A tryptophan in a loop was the most distinctive residue of the site on the target, bacterial 2-amino-4-hydroxy-6-hydroxymethyldihydropteridine pyrophosphokinase. The site also included a leucine-rich helix and a proline–alanine turn. A 65-residue minibinder was altered one substitution at a time, each made on the best design so far, termed the template. No experimental measurements were involved, and both structures and binding effects were predicted by computation.

Target sequence: MSANETAGGGGLVANVFIGLGSNLGDRRRWLEQALAKLQAHPAVKVQRQSSLYRTEPVGLREQPEFLNQVVEVATRLAAPALLEVLLQIEKDLGRVREQKWGPRNIDLDLLAYDQLQLEAPALRLPHPALRARRFVLAPWAEIAPDFVLPDAKQTVAALLQQCPDHAAVIKLET

Starting binder sequence: MNFDYKKFFTEEELKEYEELAEEFKKEHPNGATLEDFEDFMKEKRPDLSQNEIYLLAAKFWDKLQ

The two are predicted to dock like this:
Amino acid sequence: MSANETAGGGGLVANVFIGLGSNLGDRRRWLEQALAKLQAHPAVKVQRQSSLYRTEPVGLREQPEFLNQVVEVATRLAAPALLEVLLQIEKDLGRVREQKWGPRNIDLDLLAYDQLQLEAPALRLPHPALRARRFVLAPWAEIAPDFVLPDAKQTVAALLQQCPDHAAVIKLET
Amino acid sequence: MNFDYKKFFTEEELKEYEELAEEFKKEHPNGATLEDFEDFMKEKRPDLSQNEIYLLAAKFWDKLQ
């Protein structure tokens, strides 16, 4: 019997979206390892994953470029417990150097948890900053254009269309 | 909402973050927003993830007001 089969009409929460980002080292490999850890977690099922997207630098400055991806999961975890899973994955993958404050290779951010609106200091849903950024909205719209964010009352596709963030975002081939 | 901070941070790290929180308090004697504290932590420790900053905000913010 799997976690996908619910008794009594409950079980997995769907429409849970996680942003993945990396701007250090072999960025594609870090994203792949983070996704693999999500897929291996017994309480999390990856339902959809976007392509990778690259954000180009604005202006003439040389800046580290992020690679970004959005995934949809189904989970039996409440949002705070899922956040702890994301933190553990970041910790397991992100401590690269023996330096006390070494850089992180990977970010995993909870973007939305179904229609939950939450404003606690440790957890704010939908994510108040990232859910308005083009590098998040573009991959999100690839996999879930019709998902309605409960605070904005608009679909991801509509938010992308209206997005004032002008940074160029380039979809990469897998 | 109760997180096990020792799962993610060593006691030495938490002590250092508490010292940063006290530094923030000294620099904002007339008050500040939660977002000001989060921005301060990101500036002082750019290696911290957004998730870690949110956890530290939850741990220290009420003590700073």
């Amino acid at each position: 019997m799997s976690a996908n089969e619910t008794a009594g009409g409950g079980g997995l929460v769907a429409n849970v979206f996680i942003g993945l980002g990396s701007n250090l080292g072999d960025r594609r490999r870090w994203l792949e390892q983070a996704l693999a850890k999500l897929q291996a977690h017994p309480a999390v099922k990856v339902q959809r994953q976007s392509s990778l997207y690259r954000t180009e630098p604005v202006g003439l400055r040389e800046q580290p470029e992020f690679l970004n991806q959005v995934v949809e999961v189904a989970t039996r975890l409440a949002a705070p417990a899922l956040l702890e899973v994301l933190l553990q994955i970041e910790k397991d993958l992100g401590r690269v150097r023996e330096q006390k404050w070494g850089p992180r290779n990977i970010d995993l951010d909870l973007l939305a948890y179904d229609q939950l609106q939450l404003e606690a200091p440790a957890l704010r849903l939908p994510h108040p900053a990232l859910r308005a950024r083009r590098f998040v909205l573009a991959p999100w719209a690839e996999i879930a254009p019709d998902f309605v964010l409960p605070d904005a009352k608009q679909t991801v596709a509509a938010l992308l269309q209206q997005c004032p963030d002008h940074a160029a975002v380039i979809k990469l081939e897998t | 909402m109760n997180f096990d901070y020792k799962k993610f941070f060593t006691e030495e790290e938490l002590k250092e973050y508490e010292e940063l929180a006290e530094e923030f308090k000294k620099e904002h004697p007339n008050g500040a927003t939660l977002e000001d504290f989060e921005d301060f932590m990101k500036e002082k420790r750019p290696d911290l993830s957004q998730n870690e900053i949110y956890l530290l905000a939850a741990k220290f913010w009420d003590k700073l007001q």

## Round 1: F8E

According to the model, F8E likely diminished binding greatly. F8, in the binder's N-terminal loop, had rested against E84, L87 and Q88 of the target helix, and the variant could not be placed reliably. A carboxylate was probably ill suited to a spot between a leucine and another acid.

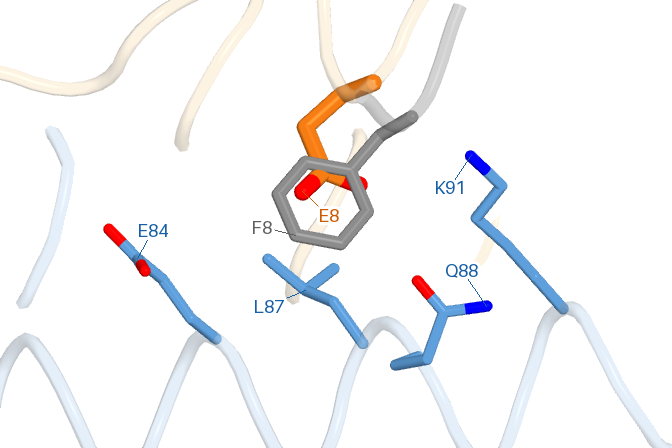
F8E near target E84, L87, Q88 and K91, with the old side chain gray, the new one orange and target residues blue. Here and below, any dashes link polar atoms that lie close in one sampled model; the text counts only contacts that most of the models share.

## Round 2: D47F

Predicted binding after D47F was about the same, and the template was retained. Both side chains lay against target W101 from this binder loop, so a second aromatic ring apparently offered no net advantage. Elsewhere, binder E13 lost its salt bridge to target R95.

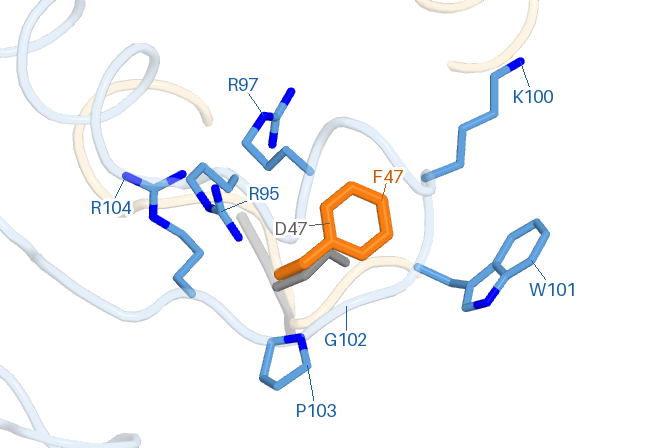
D47F beside target W101, G102, P103 and R104.

## Round 3: F8M

The F8M variant was predicted to bind the target worse. Methionine still touched target E84 and L87 but no longer Q88. Binder L48 gained a backbone hydrogen bond to target R104, while binder E13, N51 and E52 each lost a polar link. A flexible chain seemed only a partial replacement for the broad ring.

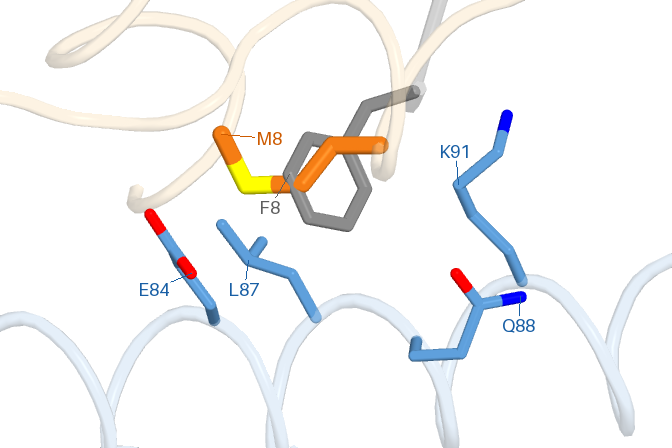
F8M with target E84, L87, Q88 and K91.

## Round 4: L34F

L34F was expected to make the binder much looser than the template. L34, in the binder's second helix, had leaned on target P121, and no dependable binding arrangement emerged with phenylalanine. The larger, rigid ring may not have fitted against the turn.

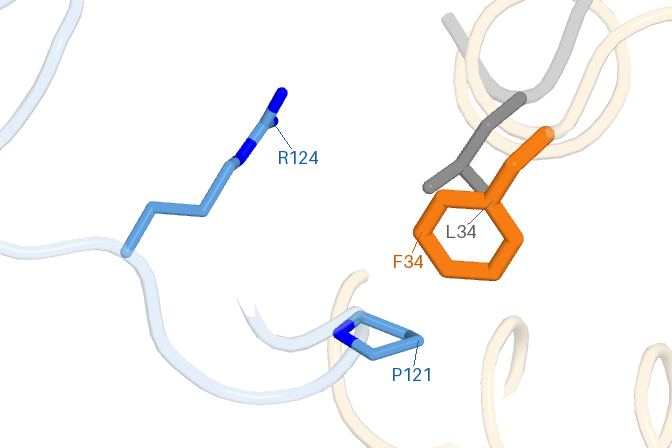
L34F near target P121 and R124.

## Round 5: Y54R

The model indicated that Y54R likely enhanced binding, and the variant became the template. In the binder's third helix, tyrosine had contacted target A122 and R124. Arginine kept the A122 contact and both touched and hydrogen-bonded to target H127, despite the nearby positive charge of R124.

Binder D4 and F8 also gained backbone hydrogen bonds to target E84 and K91, respectively, while binder A58 left target P121. The benefit could have come from the new bonds or from removal of the bulky ring.

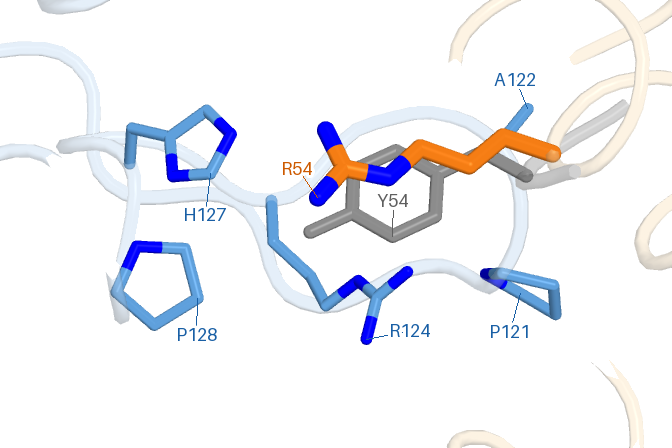
Y54R among target P121, A122, R124 and H127.

## Round 6: R54E

Computed binding after R54E was weaker, so arginine stayed. Glutamate hydrogen-bonded to target H127 but gave up target A122. Despite some gains elsewhere, binder L34 lost target P121 and binder E38 lost its salt bridge to target R124. Those losses may have outweighed any relief of charge repulsion.

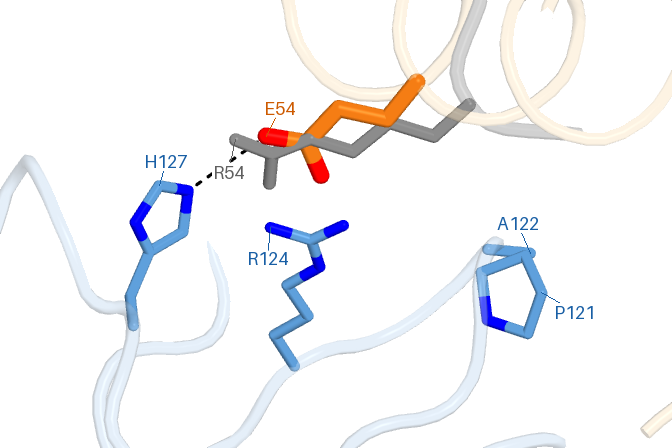
R54E with target P121, A122, R124 and H127.

## Round 7: R45W

The R45W variant bound the target far worse in the model. R45, in the loop before the binder's third helix, had lain against target W101, whereas tryptophan found no lasting contact. Binder F8 also lost its hold on target K91, and binder D47 its backbone bond to target R104. An arginine can pair favorably with an indole face, which may explain the preference.

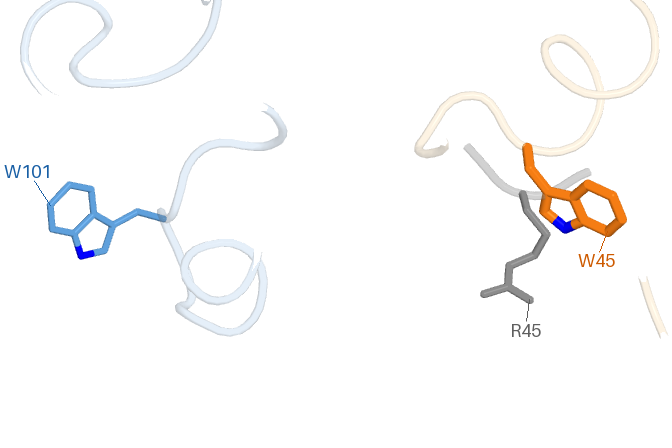
R45W beside target W101.

## Round 8: S49E

S49E was predicted to leave the binder far looser than the template. Binder S49, just ahead of the third helix, had hydrogen-bonded to target E90 and touched target R104. The variant's position on the target was uncertain, plausibly because a small hydrogen-bond donor had become a longer acid facing another acid.

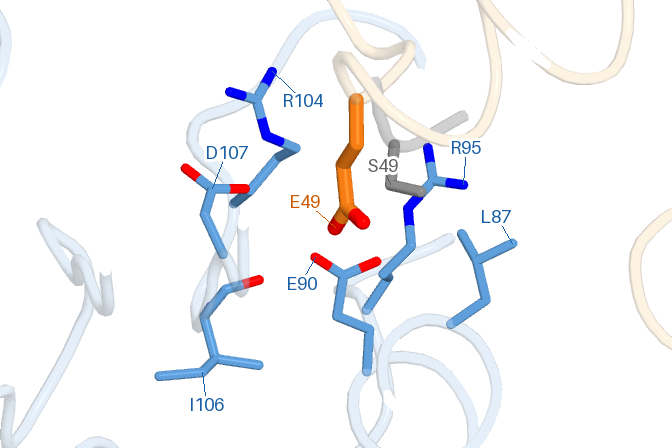
S49E near target L87, E90, R104 and D107.

## Round 9: F3K

By the model's account, F3K likely diminished binding sharply. From the binder's N-terminal loop, F3 had nestled among target P80, L83, E84 and A122, spanning helix and turn. Lysine held none of them steadily, and a new salt bridge from binder K7 to target E84 did not compensate. This largely nonpolar patch appeared to need a hydrophobic partner.

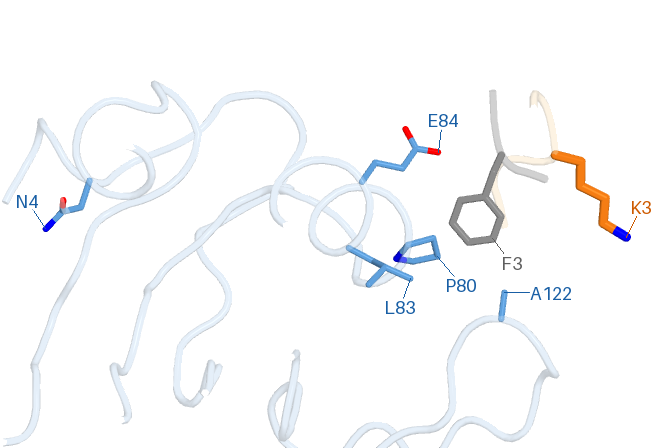
F3K with target P80, L83, E84 and A122.

## Round 10: R54Q

Modelled binding after R54Q was essentially unchanged, and the substitution was not adopted. Glutamine lost target H127 but stayed against target A122 and hydrogen-bonded to its backbone. This suggested that neither a positive charge nor the H127 bond was essential at this position.

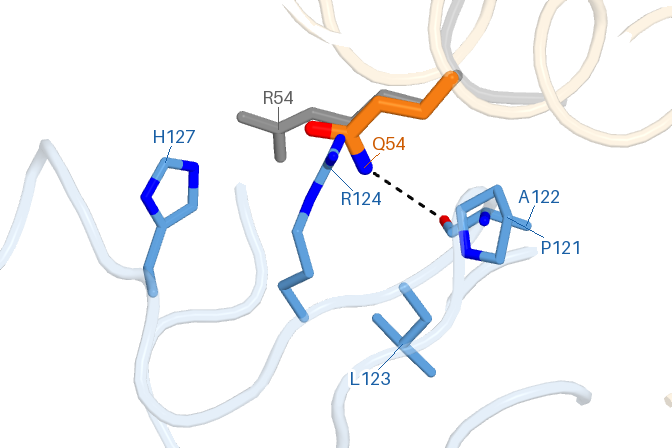
R54Q among target P121, A122, R124 and H127.

## Round 11: L55F

The L55F variant was computed to bind the target less well. L55, in the binder's third helix, had met target L83 and L87. Phenylalanine kept both and added target E84, but binder N51 lost its contact with L83. The extra bulk may have disturbed a neighbor's fit.

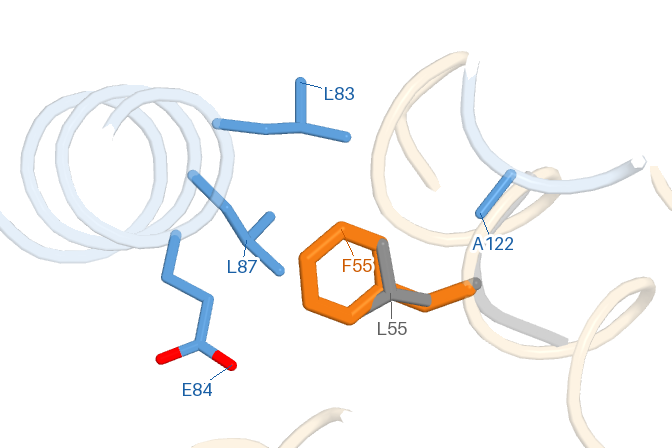
L55F near target L83, E84 and L87.

## Round 12: N2E

N2E left the binder neither tighter nor looser than the template in the prediction, and it was not carried forward. Binder N2, near the chain's start, had no stable target partner, and glutamate only grazed target E84, consistent with a peripheral position.

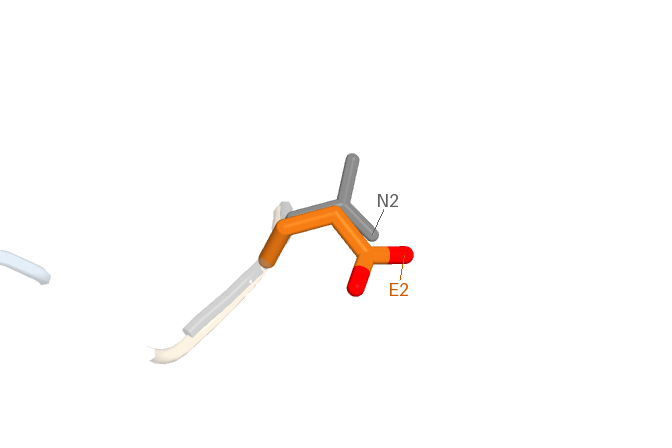
N2E, with no target residue close enough to be drawn.

## Round 13: N51H

The model suggested that N51H likely diminished binding severely. N51, in the binder's third helix, had sat against target L83 and L87 while hydrogen-bonding to target E90 and the backbone of target L108. Histidine yielded no reliable complex. Its ring probably could not reproduce the compact amide's bonding geometry in that space.

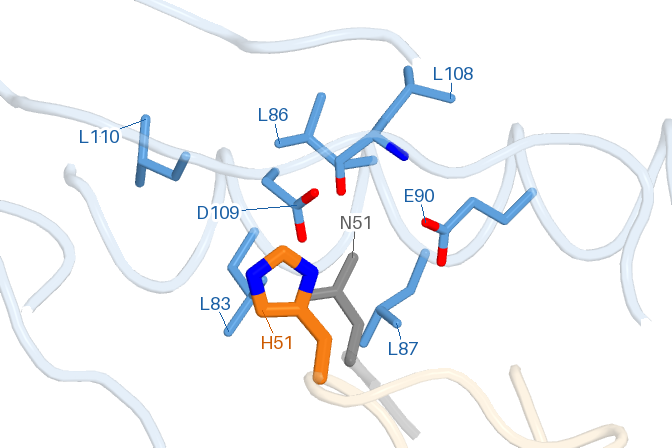
N51H among target L83, L87, E90 and L108.

## Round 14: E52Q

Binding after E52Q was predicted to be weaker. E52, in the binder's third helix, had formed salt bridges with target K91 and R104, and glutamine preserved only the contact with target L87. Because the two side chains are similar in shape, the missing charge was the likely cause, although binder D4, F8 and D47 also lost contacts.

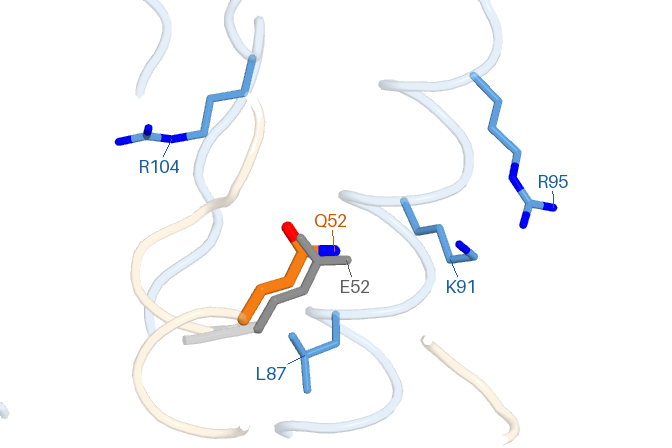
E52Q with target L87, K91 and R104.

## Round 15: L55A

The L55A variant was expected to bind the target far worse. Binder L55 had covered target L83 and L87, and with alanine the binder could not be confidently positioned. Together with the phenylalanine result, this implied a hydrophobic space suited to a side chain of intermediate size.

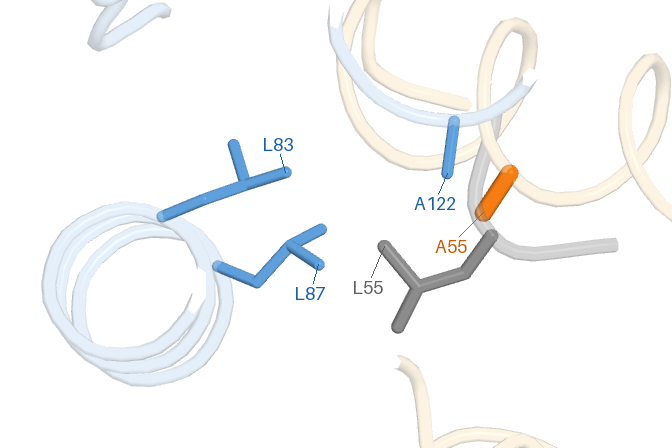
L55A near target L83, L87 and A122.

## Round 16: R54G

R54G made the binder tighter than the template in the model and was carried forward. Glycine gave up target H127 and only brushed target P121 and A122, while binder D47 and L55 each lost a contact. These losses did not explain the gain. Relief of crowding or of repulsion near target R124 was possible, although neutral glutamine had brought no benefit.

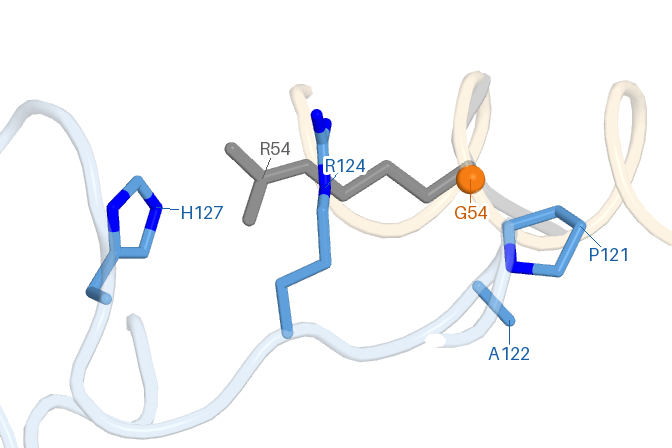
R54G with target P121, A122, R124 and H127.

## Round 17: F8I

Judging from the model, F8I likely diminished binding greatly. The backbone hydrogen bond to target K91 survived, but packing against target E84, L87, Q88 and K91 disappeared, as did the bond from binder N51 to target E90. As with methionine, hydrophobicity seemed insufficient without the ring's reach and flat surface.

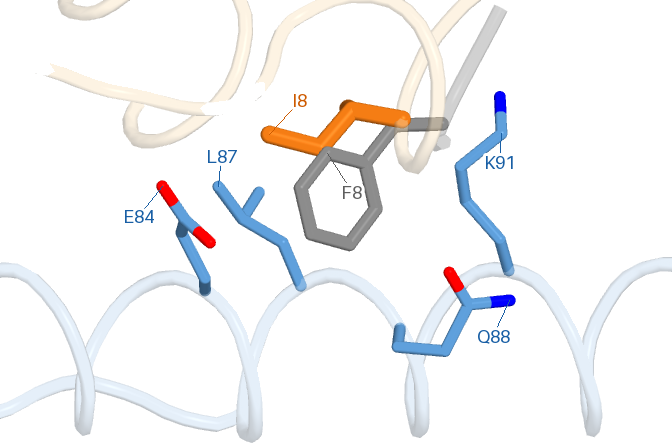
F8I beside target E84, L87, Q88 and K91.

## Round 18: A57R

Predicted binding after A57R was stronger, and this variant became the template. In the binder's third helix, alanine had scarcely reached target P121, whereas arginine lay against it and hydrogen-bonded to its backbone. A long donor side chain plausibly suited both the proline ring and its carbonyl. Binder L34, D47 and L55 also gained contacts with target R124, R104 and L83, respectively.

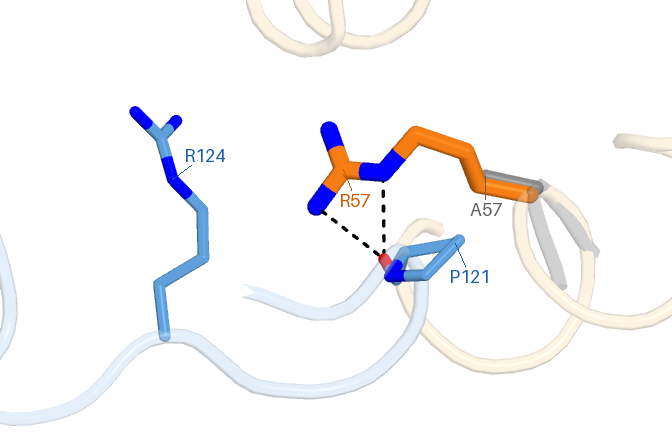
A57R near target P121 and R124.

## Round 19: E13V

The E13V variant was modelled as binding the target worse and was set aside. Neither residue, in the binder's first helix, held a steady target contact, so contacts offered no explanation. Valine's lower helix propensity or the loss of longer-range charge attraction may have contributed.

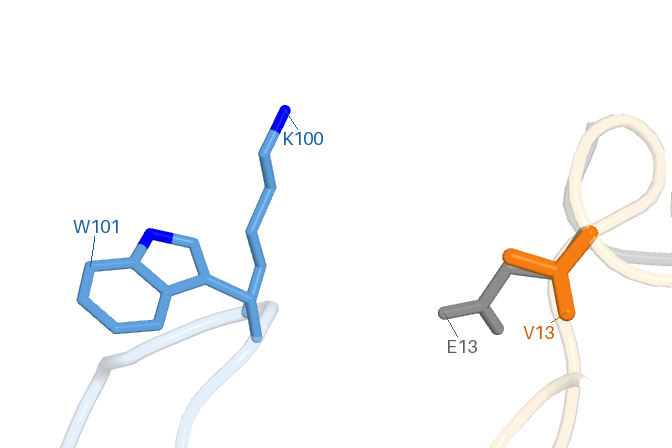
E13V with target K100 and W101.

## The resulting design

The best design combined Y54G, reached by way of arginine, with A57R. It was predicted to bind far better than the starting design, with a confidently modelled interface.

Final binder sequence: MNFDYKKFFTEEELKEYEELAEEFKKEHPNGATLEDFEDFMKEKRPDLSQNEIGLLRAKFWDKLQ

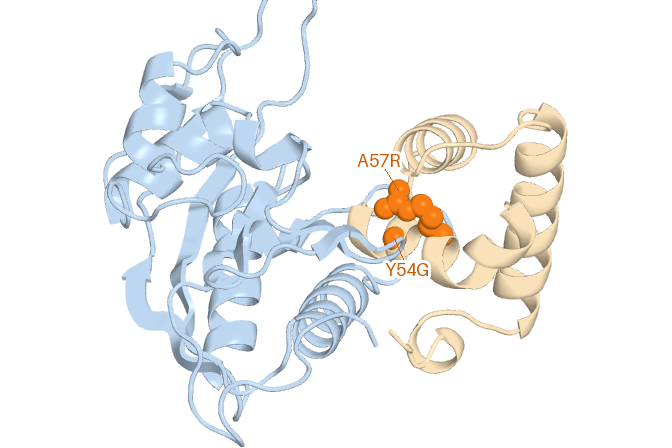
The final complex, with the target pale blue, the binder pale orange and the Y54G and A57R substitutions as orange spheres.

The predictions favored closely fitted hydrophobic cover for the target helix around L83 and L87, supplied by phenylalanines at binder positions 3 and 8 and leucine at 55. They also favored small hydrogen-bonding residues, binder S49 and N51, facing target E90, and an acid at binder position 52 near target K91 and R104. Against target W101, arginine was preferred to tryptophan at binder position 45, and an aromatic ring at 47 added nothing. At the turn around target P121, the preferred binder residues were leucine at 34, glycine at 54 and arginine at 57.

The changes to avoid, by the same predictions, were replacing the rings at binder positions 3 and 8, enlarging 34, 49 or 51, resizing 55 in either direction, neutralizing 52, and placing glutamate at 54 or valine at 13.